Varying an antibody Fv against an ABM domain protein

The target is an ABM domain-containing protein from Actinomycetota: MSKVYLFVAIDVKPGKREAFLEKIKVHGAHIRTEAGCESLEIFNDSQNENQVCVWEVWTNRALWDSHMTNAASAAWQKIAVEYVNGEKITVMNSI

The starting binder is an antibody Fv with a heavy and a light chain: VH: EVQLVESGGGLVQPGGSLRLSCAASGFTVSSDIVNWVRQAPGKGLEWVSWILPLLGDTYYADSVKGRFTISRDNAKNSLSLQMNSLRDEDTAVYYCARDEYYGYLEAMAVWGQGTTVTVSS VL: DIQMTQSPSSVSASVGDRVTITCRASQGIGNNLAWYQQKPGKAPKFLIYAADKLHSGVPSRFSGSGSGTDFTLTISSLQPEDFATYYCLQAYKAPLTFGGGTKVEIK

Backbone model:
């Protein structure tokens, strides 16, 4: 099975990026403990003060799907609605 | 006060379709995790589906996947369950339920009273 | 899918008895376990979240314990209003799954 590579662009509500970063750092630490999460890195966009980006590497599609359906990911969306206008996940393959 | 009211249950023949509704008050359906759960006569509880708040992602139990569709209508503050290709084993009371409590340790805390679906030849 | 095995399927008890109900998950779920009470013709009533935390308004005679795969609901002194069916729910990942239920009956 091939690895799954993700780039996530998160559109944060104006003025909320610092508070959001505190939340997503805790969430990210939890995700790194999940089966199949090989890497997760969180970034500020240096030019757009309303954007946070995440780079993720998962062992395979089945493990990433398991992550996307778990209760922690569902609960995160309740937290995120207070901070986030939306997000875009780009699922990529290695060349 | 948070309330959920299911409607749309009834008698339907196998292979038929039915659409259930869940009217919500006291909270916004697009801001929470909302679930459908069913209970066949004399049987236990079975989770059917949920819809997530931020992106509207949906997930289904294997027993209904491909036949049932959960959706929400934000203007009416309501949740729907479209049930197609109904089978005898889909006969149940259908509840909608809302998660409560912030964090990773949430559970279905608020339930409607249910609506009954009977699938019978 | 995570299987939840609940036991016993029923128990006969008297008012004042201590009642213990167990639930076992087919894989580790941490403390992502909830308990519900259901009376005939009614929707389930939420009792316990996070394995051991009481929902607001739940009497202190109810307690929960466990983590990982093995979980317990205890009613320390059964009251007349506690005769009902009890369900565990794993809230770890979708599909969410309930135990088969335990009917607590008057002896």
């Amino acid at each position: 099975m091939s690895k799954v590579y993700l780039f996530v662009a998160i559109d944060v509500k104006p003025g909320k990026r610092e508070a959001f970063l505190e939340k997503i750092k805790v969430h990210g630490a939890h995700i790194r403990t999940e089966a199949g999460c090989e890497s997760l890195e969180i970034f500020n966009d240096s030019q757009n003060e309303n954007q946070v980006c995440v780079w993720e590497v998962w062992t395979n599609r089945a493990l990433w799907d398991s992550h996307m359906t778990n209760a922690a990911s569902a609960a995160w969306q309740k937290i995120a609605v207070e901070y986030v206008n939306g997000e875009k996940i780009t699922v990529m393959n290695s060349i | 006060e948070v309330q959920l009211v299911e409607s749309g249950g009834g008698l339907v023949q196998p292979g038929g379709s039915l659409r259930l509704s869940c009217a919500a008050s006291g909270f916004t359906v697009s801001s929470d995790i909302v679930n459908w759960v069913r209970q066949a006569p004399g049987k236990g509880l079975e989770w059917v589906s949920w819809i997530l708040p931020l992106l509207g992602d949906t997930y289904y139990a294997d027993s209904v996947k491909g036949r049932f569709t959960i959706s929400r209508d934000n203007a009416k503050n309501s949740l729907s369950l479209q049930m197609n290709s109904l089978r005898d084993e889909d006969t149940a009371v259908y509840y909608c339920a809302r998660d409560e409590y912030y964090g990773y340790l949430e559970a279905m805390a608020v339930w409607g009273q249910g609506t009954t679906v009977t699938v019978s030849s | 899918d995570i299987q939840m095995t609940q036991s016993p399927s029923s128990v006969s008890a008297s008012v004042g008895d201590r009642v213990t109900i167990t639930c076992r998950a087919s894989q580790g779920i941490g403390n992502n376990l909830a308990w519900y009470q259901q009376k005939p013709g009614k929707a389930p009533k939420f009792l316990i979240y996070a394995a051991d935390k009481l929902h607001s308004g739940v009497p202190s005679r109810f307690s929960g314990s466990g983590s990982g795969t093995d979980f317990t609901l205890t009613i320390s002194s059964l009251q007349p209003e506690d005769f009902a069916t009890y369900y565990c729910l794993q809230a770890y990942k979708a599909p969410l799954t309930f135990g088969g239920g335990t009917k607590v009956e008057i002896k």

The site centers on a mostly helical stretch of the target around A71, A74, Q77 and K78, flanked by H27 on another helix and the strand residues V84 and E87. The heavy chain covers most of it, while the light chain meets target S66 and T69 through A71.

Binder residues are marked heavy or light, and numbering is sequential along each chain. All structures and outcomes here are computed predictions, not measurements. Each mutant is compared with the parent sequence, meaning the best design so far.

Problem: Heavy I33, in CDR-H1, rests against target A74 and K78. What does heavy I33E do?

Solution: The mutant underperforms in silico. It has no reliable modeled pose, so its contacts are unknown, but a charge probably fits poorly where a hydrophobic side chain covers the methyl group of target A74.

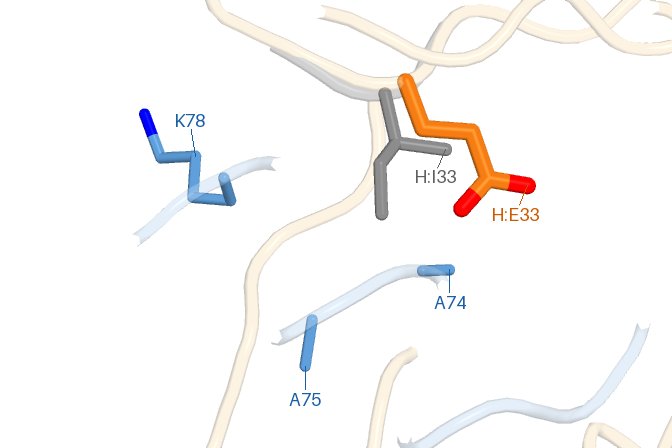
Heavy I33E near target A74, A75 and K78, with the old side chain gray, the new one orange and target residues blue. Each close-up shows one of several predicted models, with close polar atoms joined by dashes; the text follows the consensus of the predictions, so the two can differ.

Problem: Heavy L55, in CDR-H2, touches target E87 and makes a backbone hydrogen bond to target Q77. How does heavy L55R fare?

Solution: It outperforms the parent sequence in silico and is carried forward. Arginine still lies against target E87 and adds a salt bridge to it, while heavy D57 gains a hydrogen bond to target Q77. Pairing the acid with a positive charge likely explains the gain.

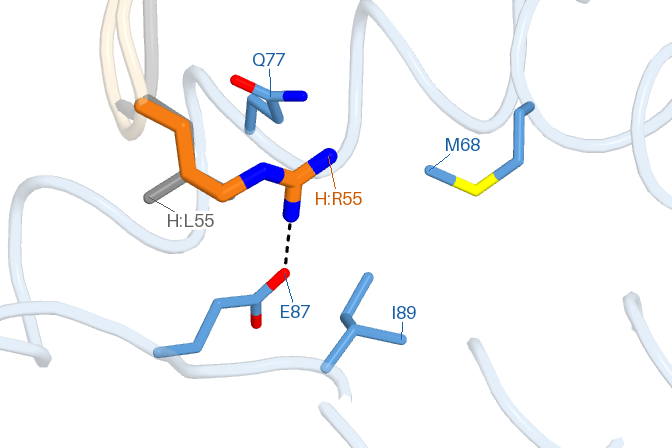
Heavy L55R near target M68, Q77, E87 and I89.

Problem: In the same loop, heavy P53 leans on target Q77. What follows from heavy P53T?

Solution: This replacement underperforms in silico, and the complex is too uncertain to read contacts from. Proline restricts the backbone, so it may hold CDR-H2 in a shape that threonine does not maintain.

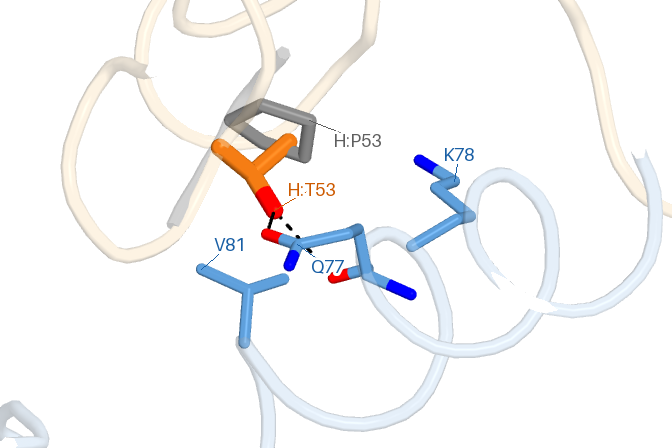
Heavy P53T near target Q77, K78 and V81.

Problem: In CDR-H3, heavy Y104 contacts target H27, and heavy E106 only grazes target A71 and A74. What happens with heavy Y104E and E106I together?

Solution: The pair outperforms in silico by a wide margin, and both replacements join the parent sequence. Heavy E104 sits against target H30 and A72, and heavy I106 against target A71 and A75. Isoleucine plausibly suits those alanines better than a charged side chain, though this mutant alone cannot divide the credit.

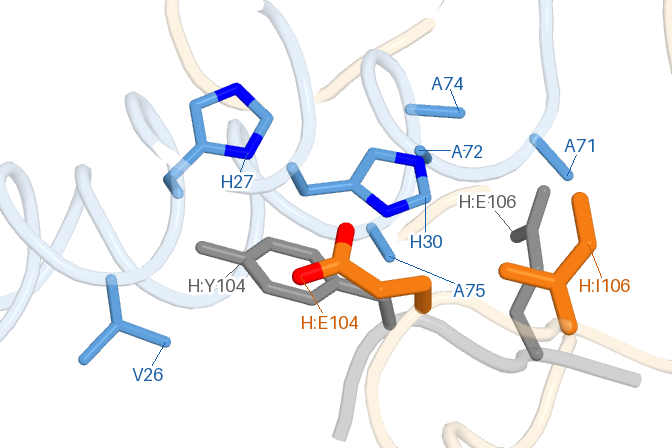
Heavy Y104E and E106I near target H27, H30, A71, A72, A74 and A75.

Problem: Heavy D32, in CDR-H1, lies against target K78 and forms a salt bridge with it. What does heavy D32Y bring?

Solution: In silico, it underperforms. Tyrosine still touches target K78, but the salt bridge goes, as does a backbone hydrogen bond from heavy S31 to that lysine. The bulky ring may disturb its surroundings, so the lost charge need not be the cause.

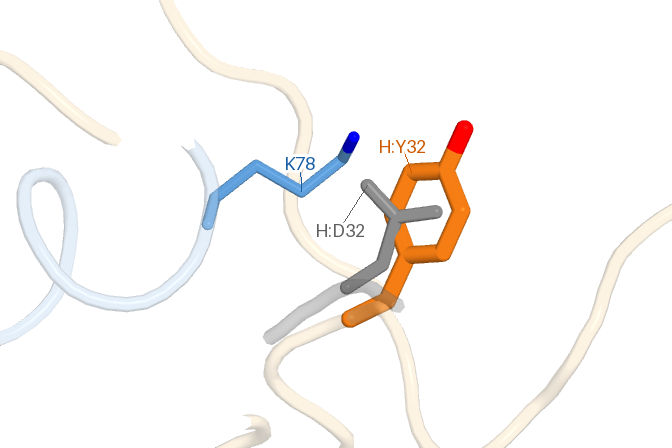
Heavy D32Y beside target K78.

Problem: Heavy G103, in CDR-H3, makes only faint contact with target A75. How does heavy G103Y compare?

Solution: It underperforms heavily in silico. Tyrosine reaches target I79, and contacts around target K78 are reshuffled: heavy I33, P53 and D99 gain some, while heavy S31 and D32 lose some. The loop may need glycine's small size or flexibility to sit as it does.

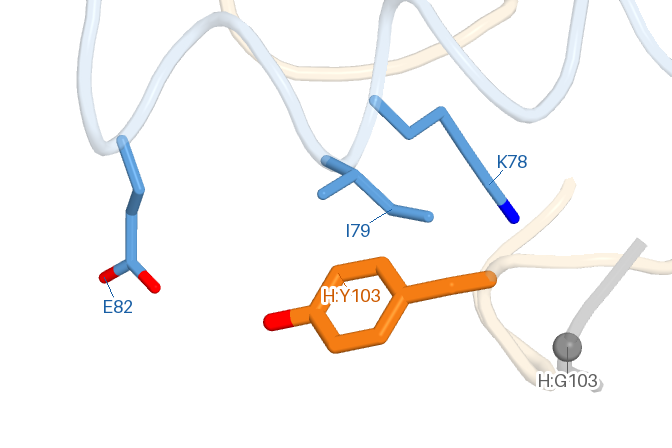
Heavy G103Y near target K78, I79 and E82, with the old binder laid onto the new pose.

Problem: Heavy Y101, also in CDR-H3, covers target A75 and K78. What is the effect of heavy Y101V?

Solution: The mutant outperforms in silico and becomes the parent sequence. Valine keeps both contacts and adds target I79. Target K78 now touches heavy P53 and takes a backbone hydrogen bond from heavy D99 in place of heavy S31. A compact hydrophobic side chain seems to fit this helix face more closely.

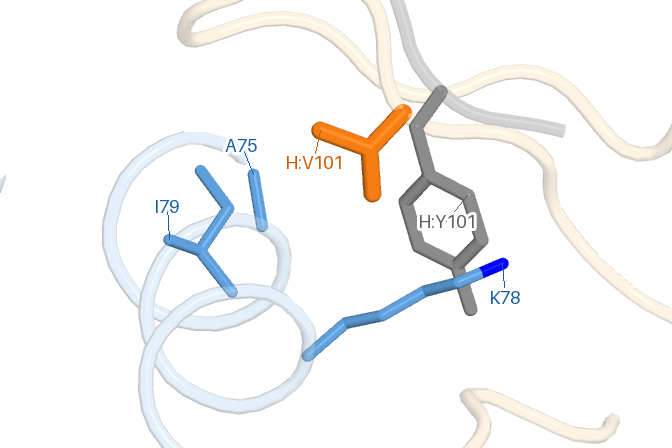
Heavy Y101V near target A75, K78 and I79.

Problem: Heavy D32 still holds its salt bridge to target K78. What happens with heavy D32S?

Solution: The two designs are about level in silico, so aspartate stays. Serine hardly reaches target K78, and heavy D99 loses its hydrogen bond there, but heavy S31 regains its own and touches target V81. The salt bridge appears dispensable when the replacement is small.

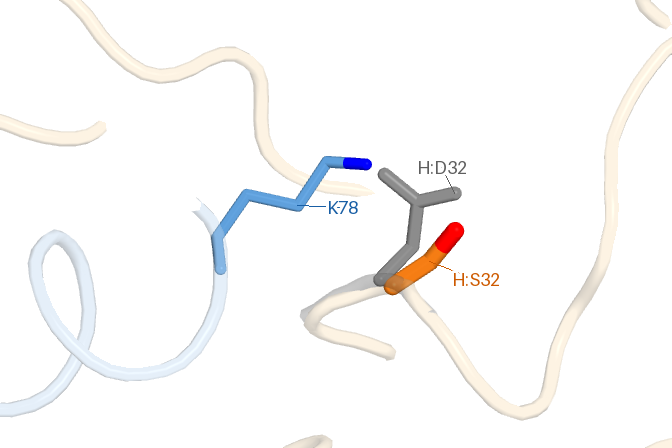
Heavy D32S beside target K78.

Problem: Heavy L54, in CDR-H2, contacts target Q77, V84 and E87, with a backbone hydrogen bond to that glutamine. How does heavy L54Y do?

Solution: It roughly ties in silico and is not kept. Tyrosine adds contacts with target A80 and V81 and hydrogen bonds to target E87. However, its backbone bond to target Q77 disappears, and heavy D32 and D99 each lose a contact with target K78. Gains and losses may cancel.

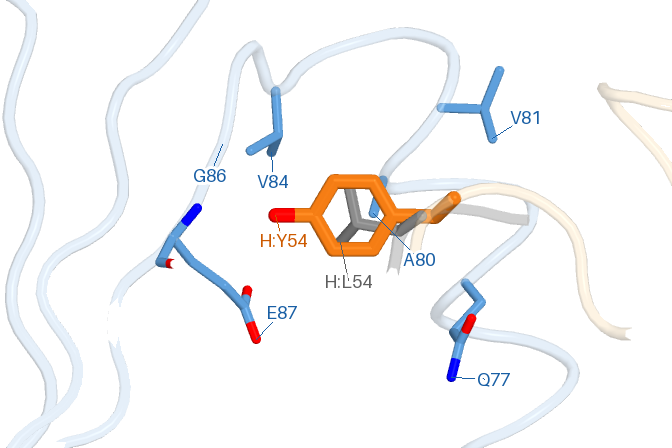
Heavy L54Y near target Q77, A80, V81, V84 and E87.

Problem: Heavy R98, at the base of CDR-H3, puts a positive charge close to target K78. What does heavy R98S change?

Solution: Performance in silico is about the same, and arginine remains. Serine has no consistent contact with the target. Any repulsion between the two positive charges presumably costs little.

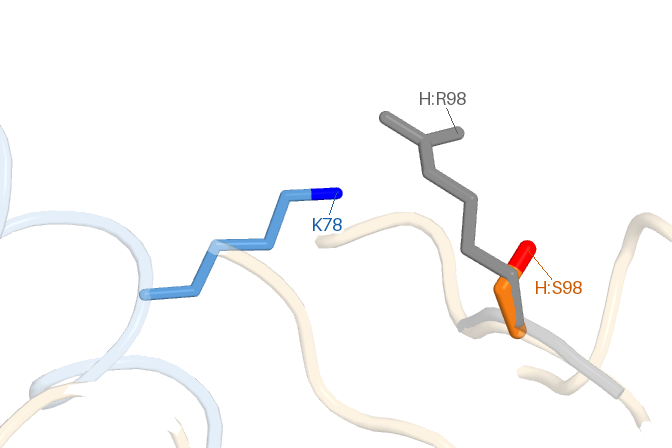
Heavy R98S near target K78.

Problem: Heavy E104 hydrogen-bonds to target H27 and touches target H27, H30 and A72. What comes of heavy E104Y, which restores the starting residue?

Solution: The mutant runs about even in silico, so glutamate stays. Tyrosine loses target H27, keeps the other two contacts and adds a backbone-to-backbone hydrogen bond with target A72. This suggests that heavy E106I supplies most of the earlier pair's gain.

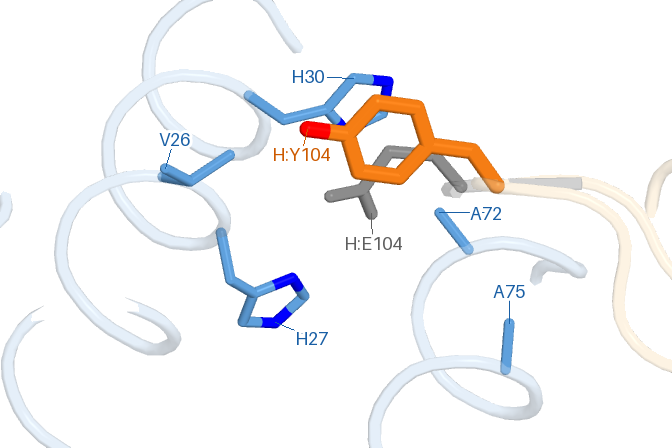
Heavy E104Y near target V26, H27, H30, A72 and A75.

Problem: Heavy I33 sits on target A74 and K78, while heavy E100 just brushes that lysine. How do heavy I33M and E100S fare together?

Solution: They underperform in silico. Methionine keeps target A74 but loses target K78, and serine remains as peripheral as the glutamate. Losing isoleucine's branched shape is a plausible cause, although the two replacements are not tested separately.

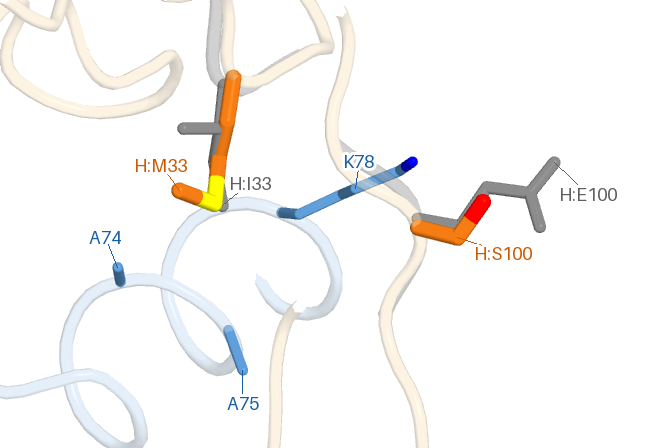
Heavy I33M and E100S near target A74, A75 and K78.

Problem: With heavy I33 still against target A74 and K78, what does heavy I33S do?

Solution: In silico, it underperforms by a large margin. Serine touches only target K78. Heavy D32 no longer rests on that lysine, heavy D57 loses its bond to target Q77, and heavy I106 leaves target A71. Isoleucine's hydrophobic bulk probably helps seat all three heavy loops.

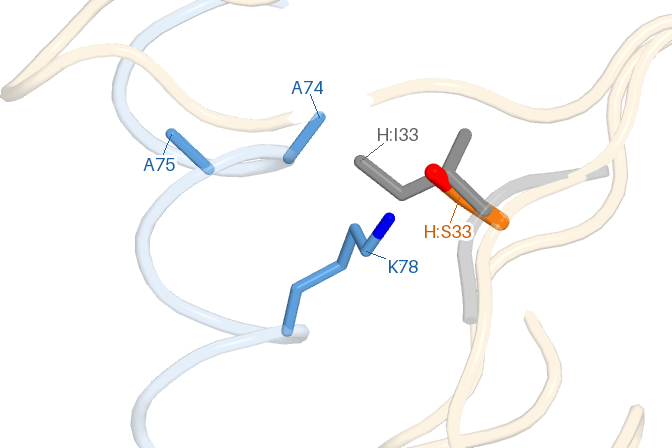
Heavy I33S near target A74, A75 and K78.

Problem: Heavy V101 lies against target A75, K78 and I79. What is the result of heavy V101E?

Solution: The mutant strongly underperforms in silico. Glutamate loses target A75 and only skims the other two. Heavy D99 trades its backbone bond to target K78 for a salt bridge, and heavy D32 loses close contact there. Despite the nearby lysine, this patch seems to favor a nonpolar partner.

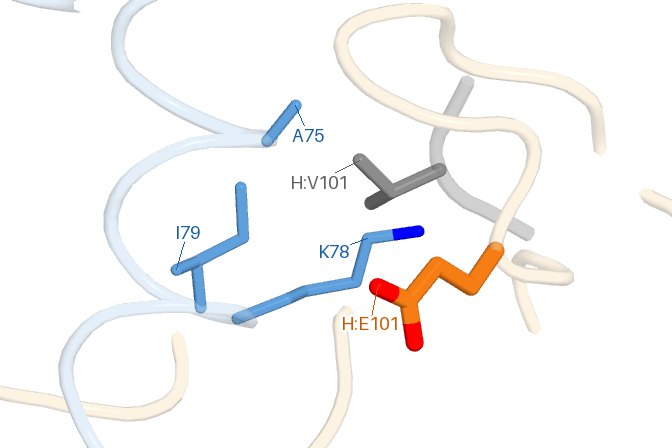
Heavy V101E near target A75, K78 and I79.

Problem: Heavy S31, in CDR-H1, has only marginal contact with target K78 and V81. How does heavy S31R compare?

Solution: It performs much like the parent sequence in silico and is set aside. Arginine forms a salt bridge with target E82 but also approaches target K13, so repulsion may offset the attraction.

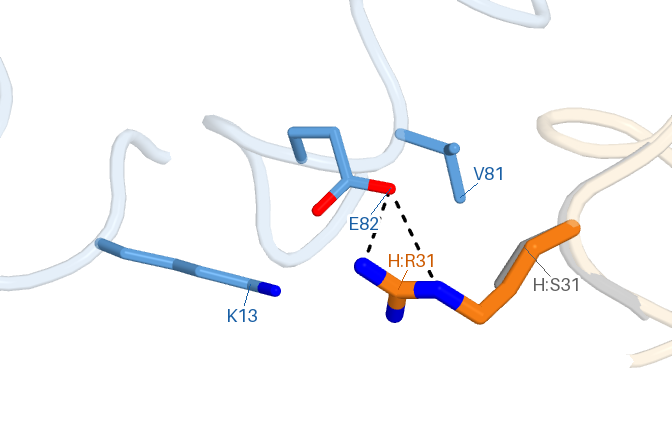
Heavy S31R near target K13, V81 and E82.

Problem: Heavy E104 meets target H27, H30 and A72, hydrogen-bonding to the first. What about heavy E104M?

Solution: Little changes in silico, and glutamate is retained. Methionine gives up target H27 but keeps target H30 and A72. Three quite different side chains share those two contacts and fare alike, which suggests a tolerant position.

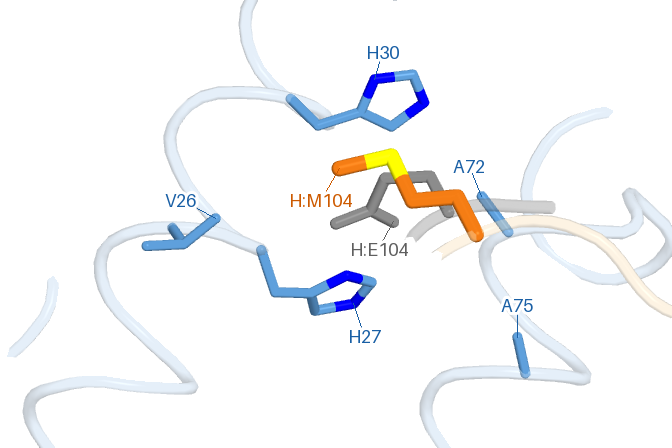
Heavy E104M near target V26, H27, H30, A72 and A75.

Problem: Heavy P53 touches target Q77 and K78, and light A94, in CDR-L3, shares a backbone hydrogen bond with target T69. What do heavy P53E and light A94Q do together?

Solution: This mutant underperforms sharply in silico. Both positions keep their contacts and add more: glutamate reaches target V81 and bonds to the backbone of target K78, while glutamine rests on target T69. Yet hydrogen bonds vanish from heavy R55 and D57 to target Q77, and from light K93 to target S66. Losing proline may reshape CDR-H2, though either replacement could be responsible.

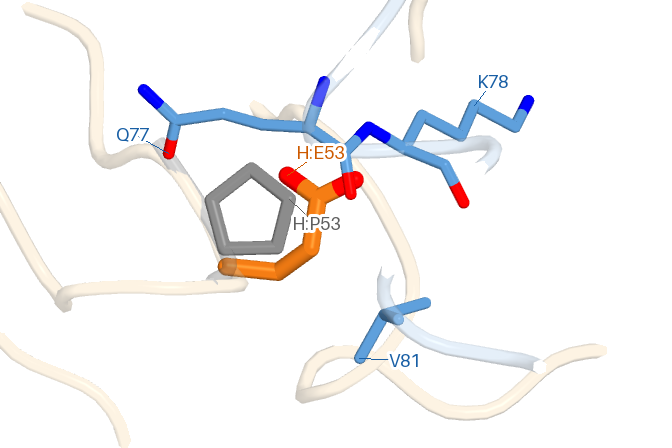
Heavy P53E near target Q77, K78 and V81.

Problem: Heavy I106 nestles against target A71 and A75. How does heavy I106W fare?

Solution: It greatly underperforms in silico. Tryptophan touches target A71 and hydrogen-bonds to its backbone but loses target A75. The ring is probably too large to lie across both alanines.

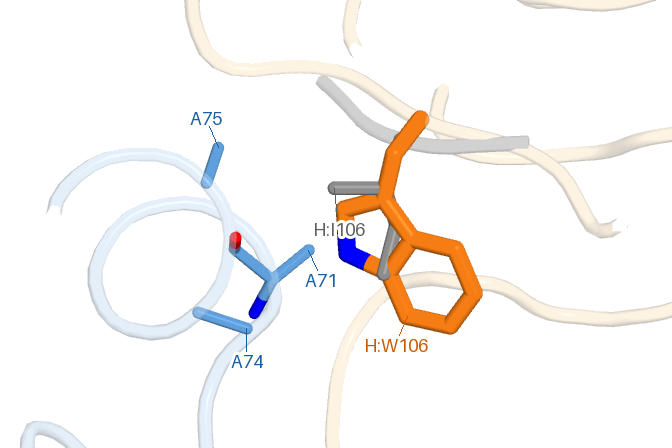
Heavy I106W near target A71, A74 and A75.

The best design overall carries heavy L55R, Y101V, Y104E and E106I. It far outperforms the start in silico, and its interface is predicted with confidence.

Its sequence is: VH: EVQLVESGGGLVQPGGSLRLSCAASGFTVSSDIVNWVRQAPGKGLEWVSWILPLRGDTYYADSVKGRFTISRDNAKNSLSLQMNSLRDEDTAVYYCARDEVYGELIAMAVWGQGTTVTVSS VL: DIQMTQSPSSVSASVGDRVTITCRASQGIGNNLAWYQQKPGKAPKFLIYAADKLHSGVPSRFSGSGSGTDFTLTISSLQPEDFATYYCLQAYKAPLTFGGGTKVEIK

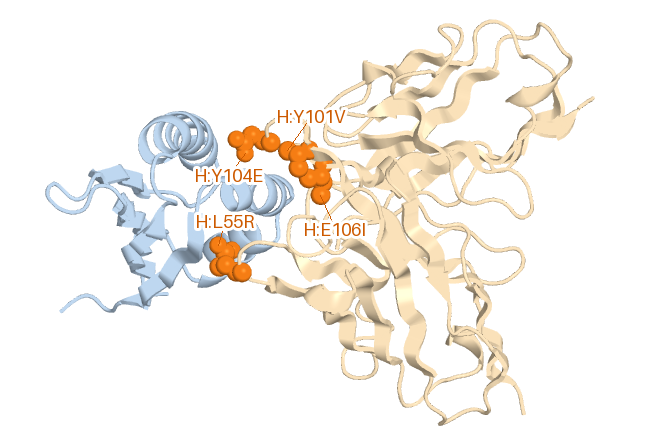
The whole final complex, with the target pale blue, the binder pale orange and side chains that differ from the start as orange spheres.

For this target, the predictions favor branched, moderately sized hydrophobic side chains along the helix face: heavy I33 on target A74 and K78, heavy V101 on target A75 and I79, and heavy I106 on target A71 and A75. They also favor arginine at heavy 55, opposite target E87. Hydrogen bonds surround this core, from heavy L54, R55 and D57 to target Q77, and from light Y92, K93 and A94 to target A71, S66 and T69.

Heavy 31, 54, 98 and 104 tolerate the replacements tried, and heavy 32 accepts aspartate or serine. The predictions argue against acids at heavy 33 or 101, serine at heavy 33, large rings at heavy 32, 103 or 106, and giving up heavy P53. Extra contacts do not by themselves improve predicted binding, especially when they displace existing ones.